Researcher: Which surface of the Stappiaceae molybdopterin biosynthesis protein MoeB does this minibinder cover?

The target is: MKISKLFSLFARFDRLSPGDAYEGSLRGDVTIIDVRTPNEWKATGSPKSSRRICQNDKDFEAAVLGLLEAAPDTTLALSCLSGSRAKSAARRLRKVGLTNLKIVEGGISKWVQGGLPVDT

The starting binder is: QESLEERRKRAWRRFQRRMEAFQEVDDPADDEAEPKNPGNPGNPKDRLEELERQLMEALIEYIKVLRARRQ

Modeller: Its two helices cover target L81, I108 and V112, along with more polar target residues such as T44, S82, S109 and Q113. All structures and binding outcomes here are computed, not measured. Each design edits the template, the best binder so far, and replaces it only by ranking higher.

Researcher: How does F22R+L59S rank against the starting template?

Modeller: Below it in predicted binding. Binder position 22 leaves target S82 and S84. Binder L59 lay against target T44, I108 and V112, whereas S59, in a different pose, meets target L65 and hydrogen-bonds to V96's backbone. Losing hydrophobic side chains may unseat the helices.

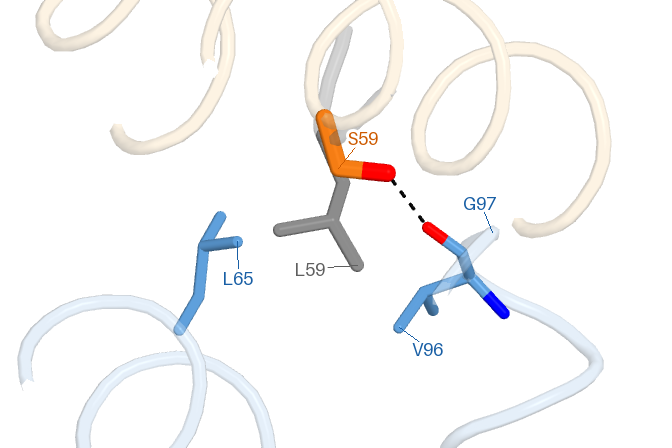
L59S near target L65, V96 and G97 (blue), with the old side chain (gray) overlaid on the pose of the new (orange). In every panel, a dashed line is a polar contact in that particular model; the text follows the consensus of the predictions, so the two can differ.

Researcher: What is the effect of E52Q+R67F?

Modeller: Strongly negative, as predicted. Binder E52 formed a salt bridge with target R85, and binder R67 grazed target A43, T44 and T120. With both charges gone no reliable pose emerges, and neither edit can be singled out.

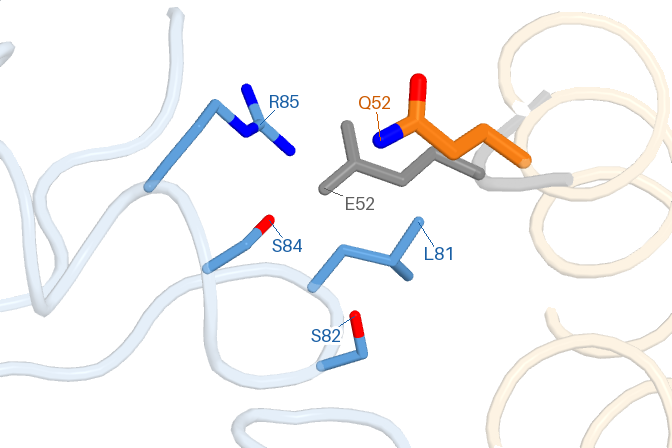
E52Q with target L81, S82, S84 and R85.

Researcher: Does D26A+D27S+L55Y diminish binding or enhance it?

Modeller: Predicted binding is greatly diminished, with no dependable placement. Alanine cannot keep binder D26's salt bridge to target K87, which binder D27 only brushed. Tyrosine may also crowd target L81 and S109, where binder L55 fitted.

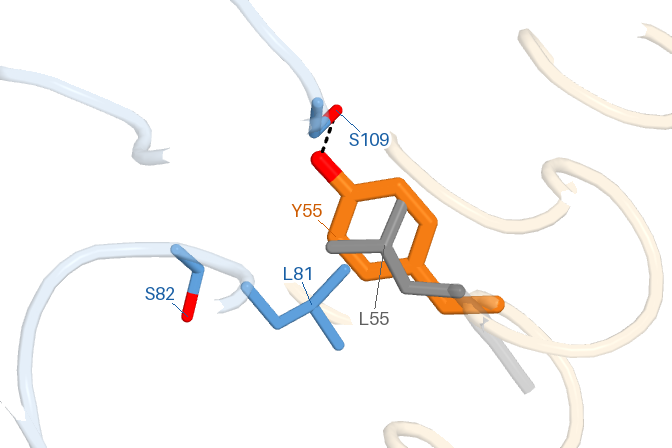
L55Y with target L81, S82 and S109.

Researcher: Which way does P28Q+L59W move binding?

Modeller: Sharply downward in the prediction, leaving the pose uncertain. Binder P28 had no lasting contact, but L59 sat against target T44, I108 and V112, where tryptophan is plausibly too bulky.

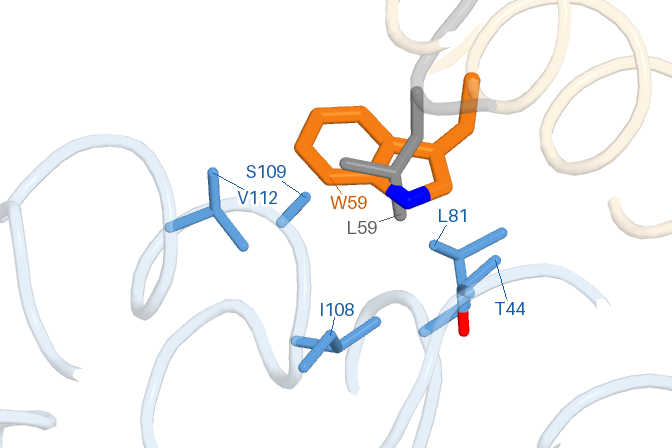
L59W with target T44, I108 and V112.

Researcher: Where does F22N+M56W rank?

Modeller: Above the template in predicted binding, so both edits carry forward. On the second helix, W56 keeps methionine's contacts with target E40, T44 and L81 and adds A43; its broad ring may cover that patch better. Binder N22 only skims target S82. Elsewhere, binder D31 gains target F13 and K87, while binder L59 loses target I108.

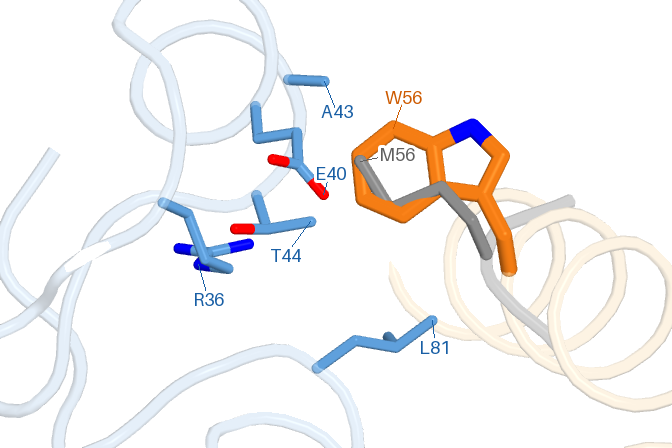
M56W with target E40, A43, T44 and L81.

Researcher: What is the predicted effect of E32N+E52K?

Modeller: Neutral. Binder loop position 32 leaves target F10, binder 52 loses hydrogen bonds to target S82 and S84, and binder D31 releases target F13 and R91. Those contacts appear dispensable here.

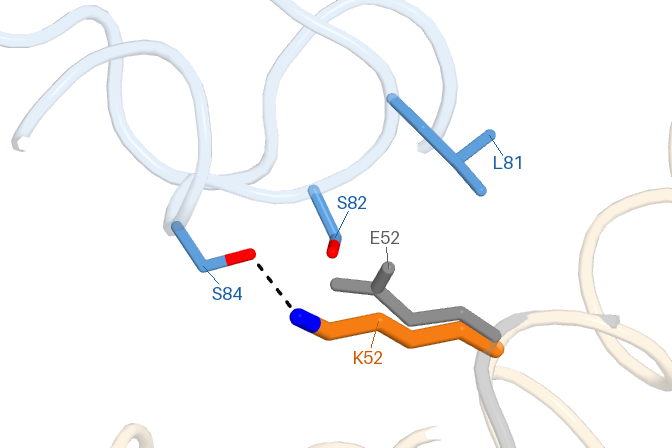
E52K with target L81, S82 and S84.

Researcher: Is binding diminished or enhanced with D27N+D31S+R67G?

Modeller: Neither; it is predicted to hold. All three positions disengage, even though binder D31 had salt bridges to target R15 and K87. Such pairs may add little when water competes for them.

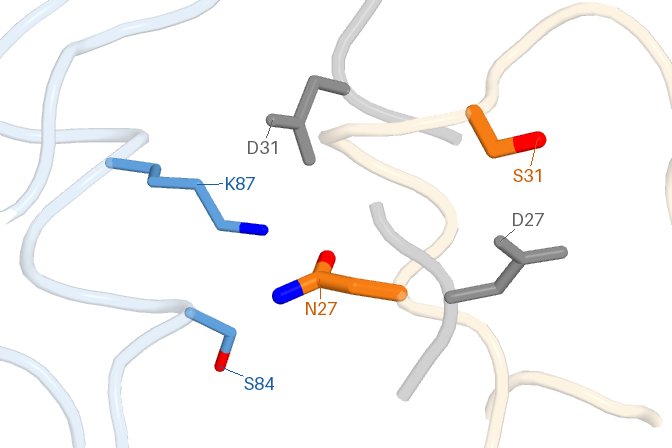
D31S+D27N with target S84 and K87, the template overlaid on the new pose.

Researcher: What direction does binding take with A29L+E52K?

Modeller: Steeply downward, by prediction, without a trustworthy pose. Binder A29 grazed target R12, and binder E52 bonded to target S82 and S84. Since E52K was tolerated alongside E32N, suspicion falls on the larger leucine or the combination.

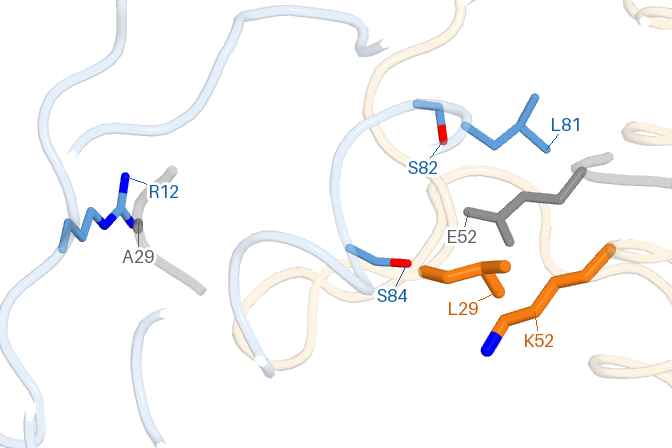
E52K+A29L with target R12, L81, S82 and S84.

Researcher: How does W12Q+W56S compare with the template?

Modeller: Far below it in modelled binding, with no settled pose. Binder W12 rested on target Q113, and binder W56 covered the patch around target T44. Removing a large ring from each helix probably sacrifices too much packing.

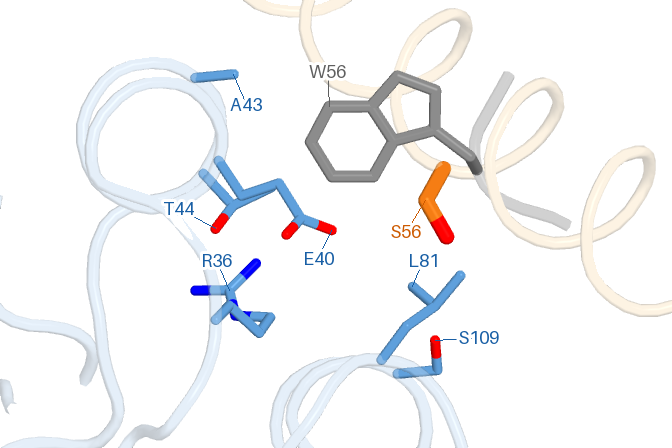
W56S placed on the template's pose, with target E40, A43, T44 and L81.

Researcher: What effect does W56L+I63E have?

Modeller: A strongly negative predicted one, and the placement is unreliable. Both binder positions touched target T44. Leucine offers less surface than tryptophan, and glutamate may bring a charge where nonpolar packing is preferred.

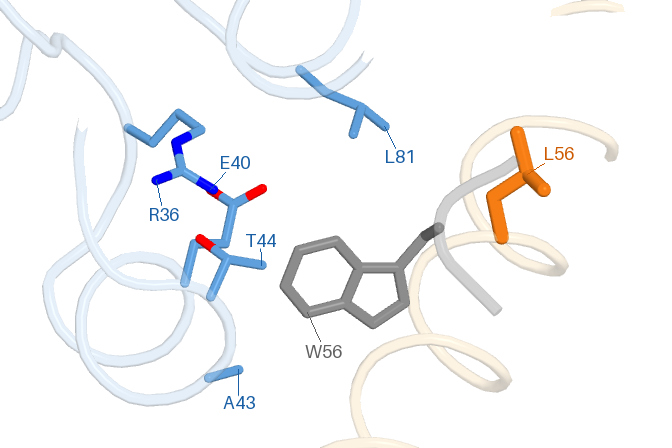
W56L placed on the template's pose, with target E40, A43, T44 and L81.

Researcher: Does D26N+D27A+D31Y weaken or strengthen binding?

Modeller: Predicted binding stays about the same. Binder positions 26 and 31 lose their salt bridges to target K87, and binder Y31 makes no lasting contact. The first helix's acidic end again seems to contribute little through charge.

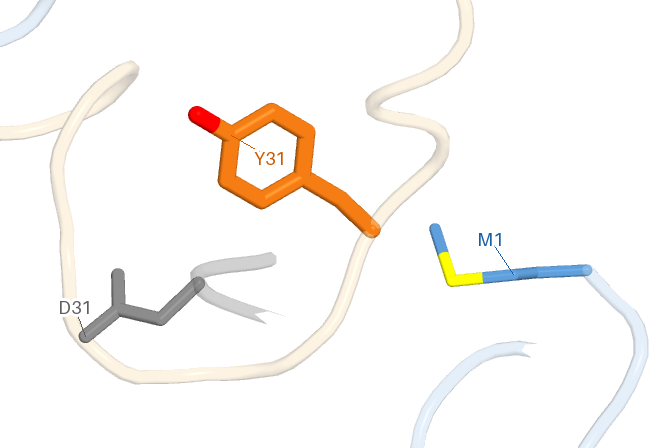
D31Y with target M1, the template overlaid on the new pose.

Researcher: Which way does binding go with W12S+Y62V?

Modeller: Far downward in the model, with no convincing pose. Binder W12 and Y62 lay on neighbouring target residues, Q113 and V112 respectively. The shorter replacements probably cannot reach as the rings did.

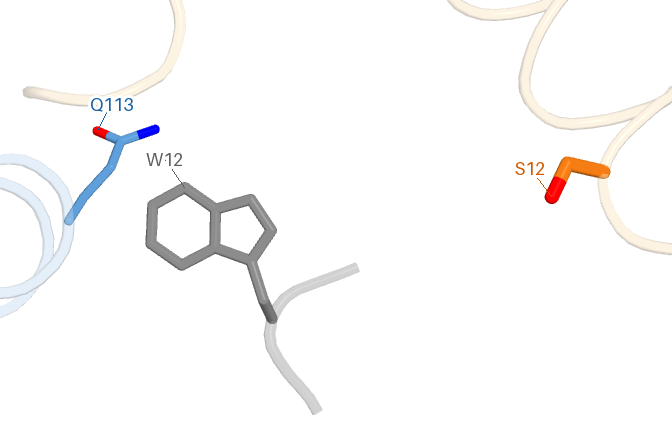
W12S placed on the template's pose, with target Q113.

Researcher: Where does F15I+D31N+L55M stand?

Modeller: Far below the template in predicted binding. The pose shifts: binder M55 retains target L81 and S109, but binder 15 loses target S109 and Q113, and binder 31 disengages. Binder Q16 and M19 also lose target Q113 and S109 respectively, suggesting a loosened first helix.

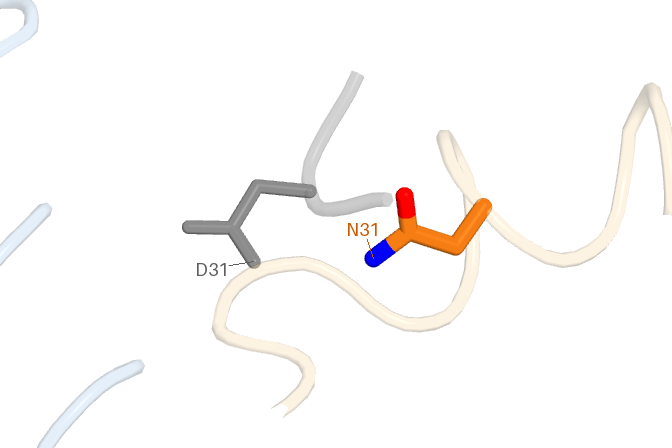
D31N, the template overlaid on the new pose, with no target residue near enough to draw.

Researcher: And the effect of F15P+D31Y+L55M?

Modeller: Strongly negative in the prediction, with the pose unresolved. D31Y was tolerated earlier. Proline removes the ring lying on target S109 and Q113 and may distort the first helix, though L55M could contribute too.

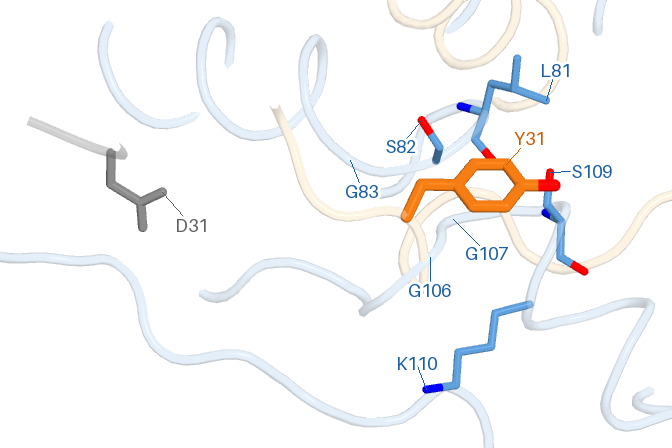
D31Y placed on the template's pose, with target L81, S82, S109 and K110.

Researcher: Is binding diminished or enhanced with F15L+M19I+D31E?

Modeller: It is predicted to be enhanced, and this becomes the template. Binder L15 keeps target Q113 but leaves S109, while binder I19 adds target Q113 to S109 and K110. Binder W12 gains a hydrogen bond to target Q113's backbone, binder Q23 gains one to target E105, and binder N22 settles against target S82. Binder E31 disengages and I60 leaves target A43. The first helix may seat better, though no single edit can take the credit.

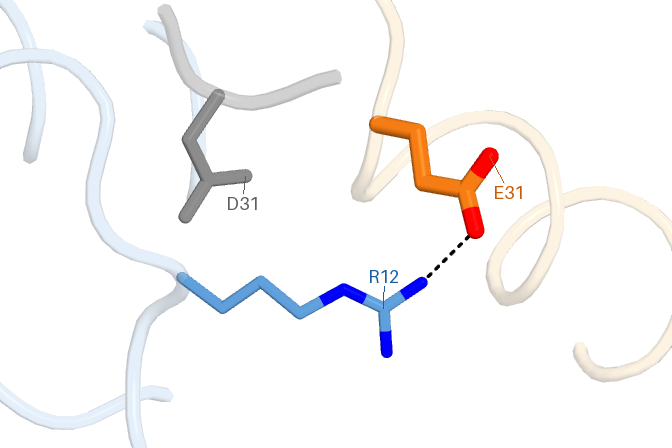
D31E with target R12, the previous template overlaid on the new pose.

Researcher: In which direction does D27E+P41A take binding?

Modeller: No real change is predicted, so the template stays. Binder 27 trades a glancing contact with target R12 for a salt bridge to R15, apparently to little benefit. Binder loop position 41 still has no stable contact.

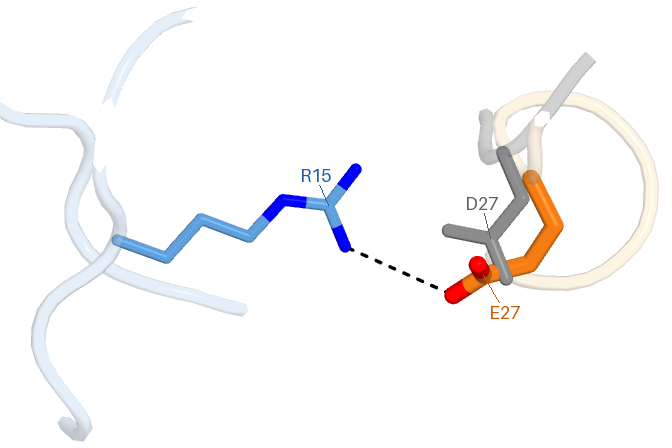
D27E with target R15.

Researcher: How does W12H+Q16G+D27E rank?

Modeller: Far below the template in computed binding, without a reliable pose. Binder W12 and Q16 both pressed against and hydrogen-bonded to target Q113. D27E was just tolerated, so losing that grip is the likelier cause, perhaps worsened by glycine's flexibility.

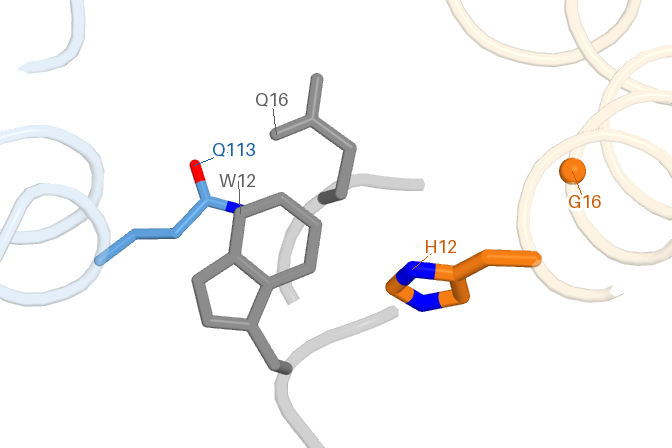
W12H+Q16G placed on the template's pose, with target Q113.

Researcher: What is the effect of D27I+E34R?

Modeller: Strongly negative, as modelled, with no credible placement. Binder D27 only brushed target R12, and E34 in the binder's loop had no lasting contact. The contacts do not explain this result.

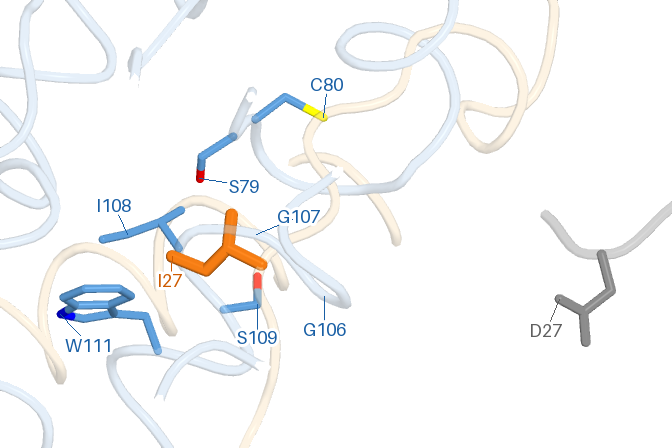
D27I placed on the template's pose, with target S79, C80, I108 and W111.

Researcher: Which way does W12Y+D30E+E32A move binding?

Modeller: Sharply downward, by prediction. Binder Y12 bonds to the backbone of target S109 and Q113, binder A32 meets target F10, and binder 30 stays unengaged. But the pose shifts, taking binder L15 off target Q113 and binder I19 off target S109 and K110. Binder E20 pairs with target K110 yet nears the like-charged E105. The new contacts apparently cannot repay the lost packing.

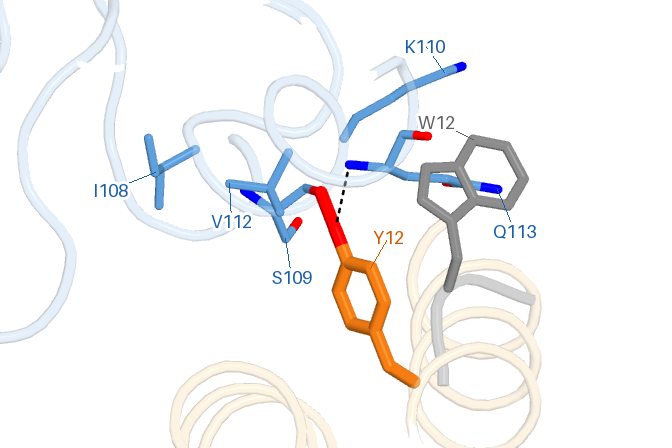
W12Y with target S109, K110 and Q113, the template overlaid on the new pose.

Researcher: Which design is best overall?

Modeller: The one carrying F15L+M19I+F22N+D31E+M56W, predicted to bind far better than the start, with a confidently modelled interface.

Its sequence is: QESLEERRKRAWRRLQRRIEANQEVDDPADEEAEPKNPGNPGNPKDRLEELERQLWEALIEYIKVLRARRQ

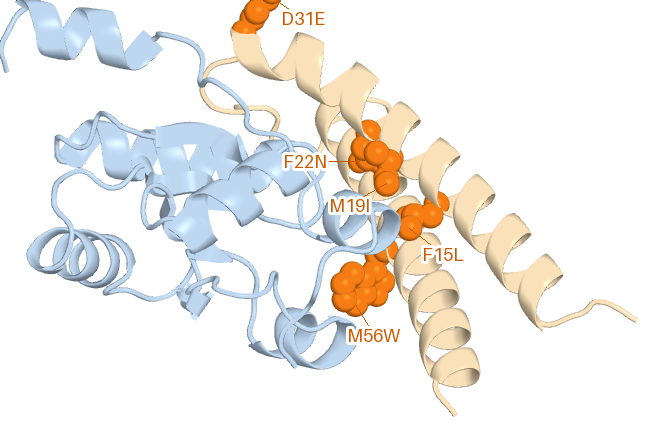
The final complex, target pale blue and binder pale orange, with side chains changed from the start as orange spheres.

Researcher: What does this target want from a binder?

Modeller: The predictions favor a first helix that surrounds target Q113, with tryptophan at 12, hydrogen-bonding glutamine at 16, and nonpolar leucine and isoleucine at 15 and 19. On the second helix, they favor a broad ring at 56 over target E40, A43, T44 and L81, and leucines at 55 and 59 across target L81, S109 and V112. Binder Y62 and I63 complete the packing on target V112 and T44.

They argue against shrinking the tryptophans, putting proline or glycine in the first helix's binding face, enlarging the leucines at 55 and 59, or making 59 or 63 polar, although each warning rests on combined edits. Salt bridges from binder 26, 27 and 31 appear optional, but some edits in that region accompany large predicted losses, so sparse contact does not make a position safe to change.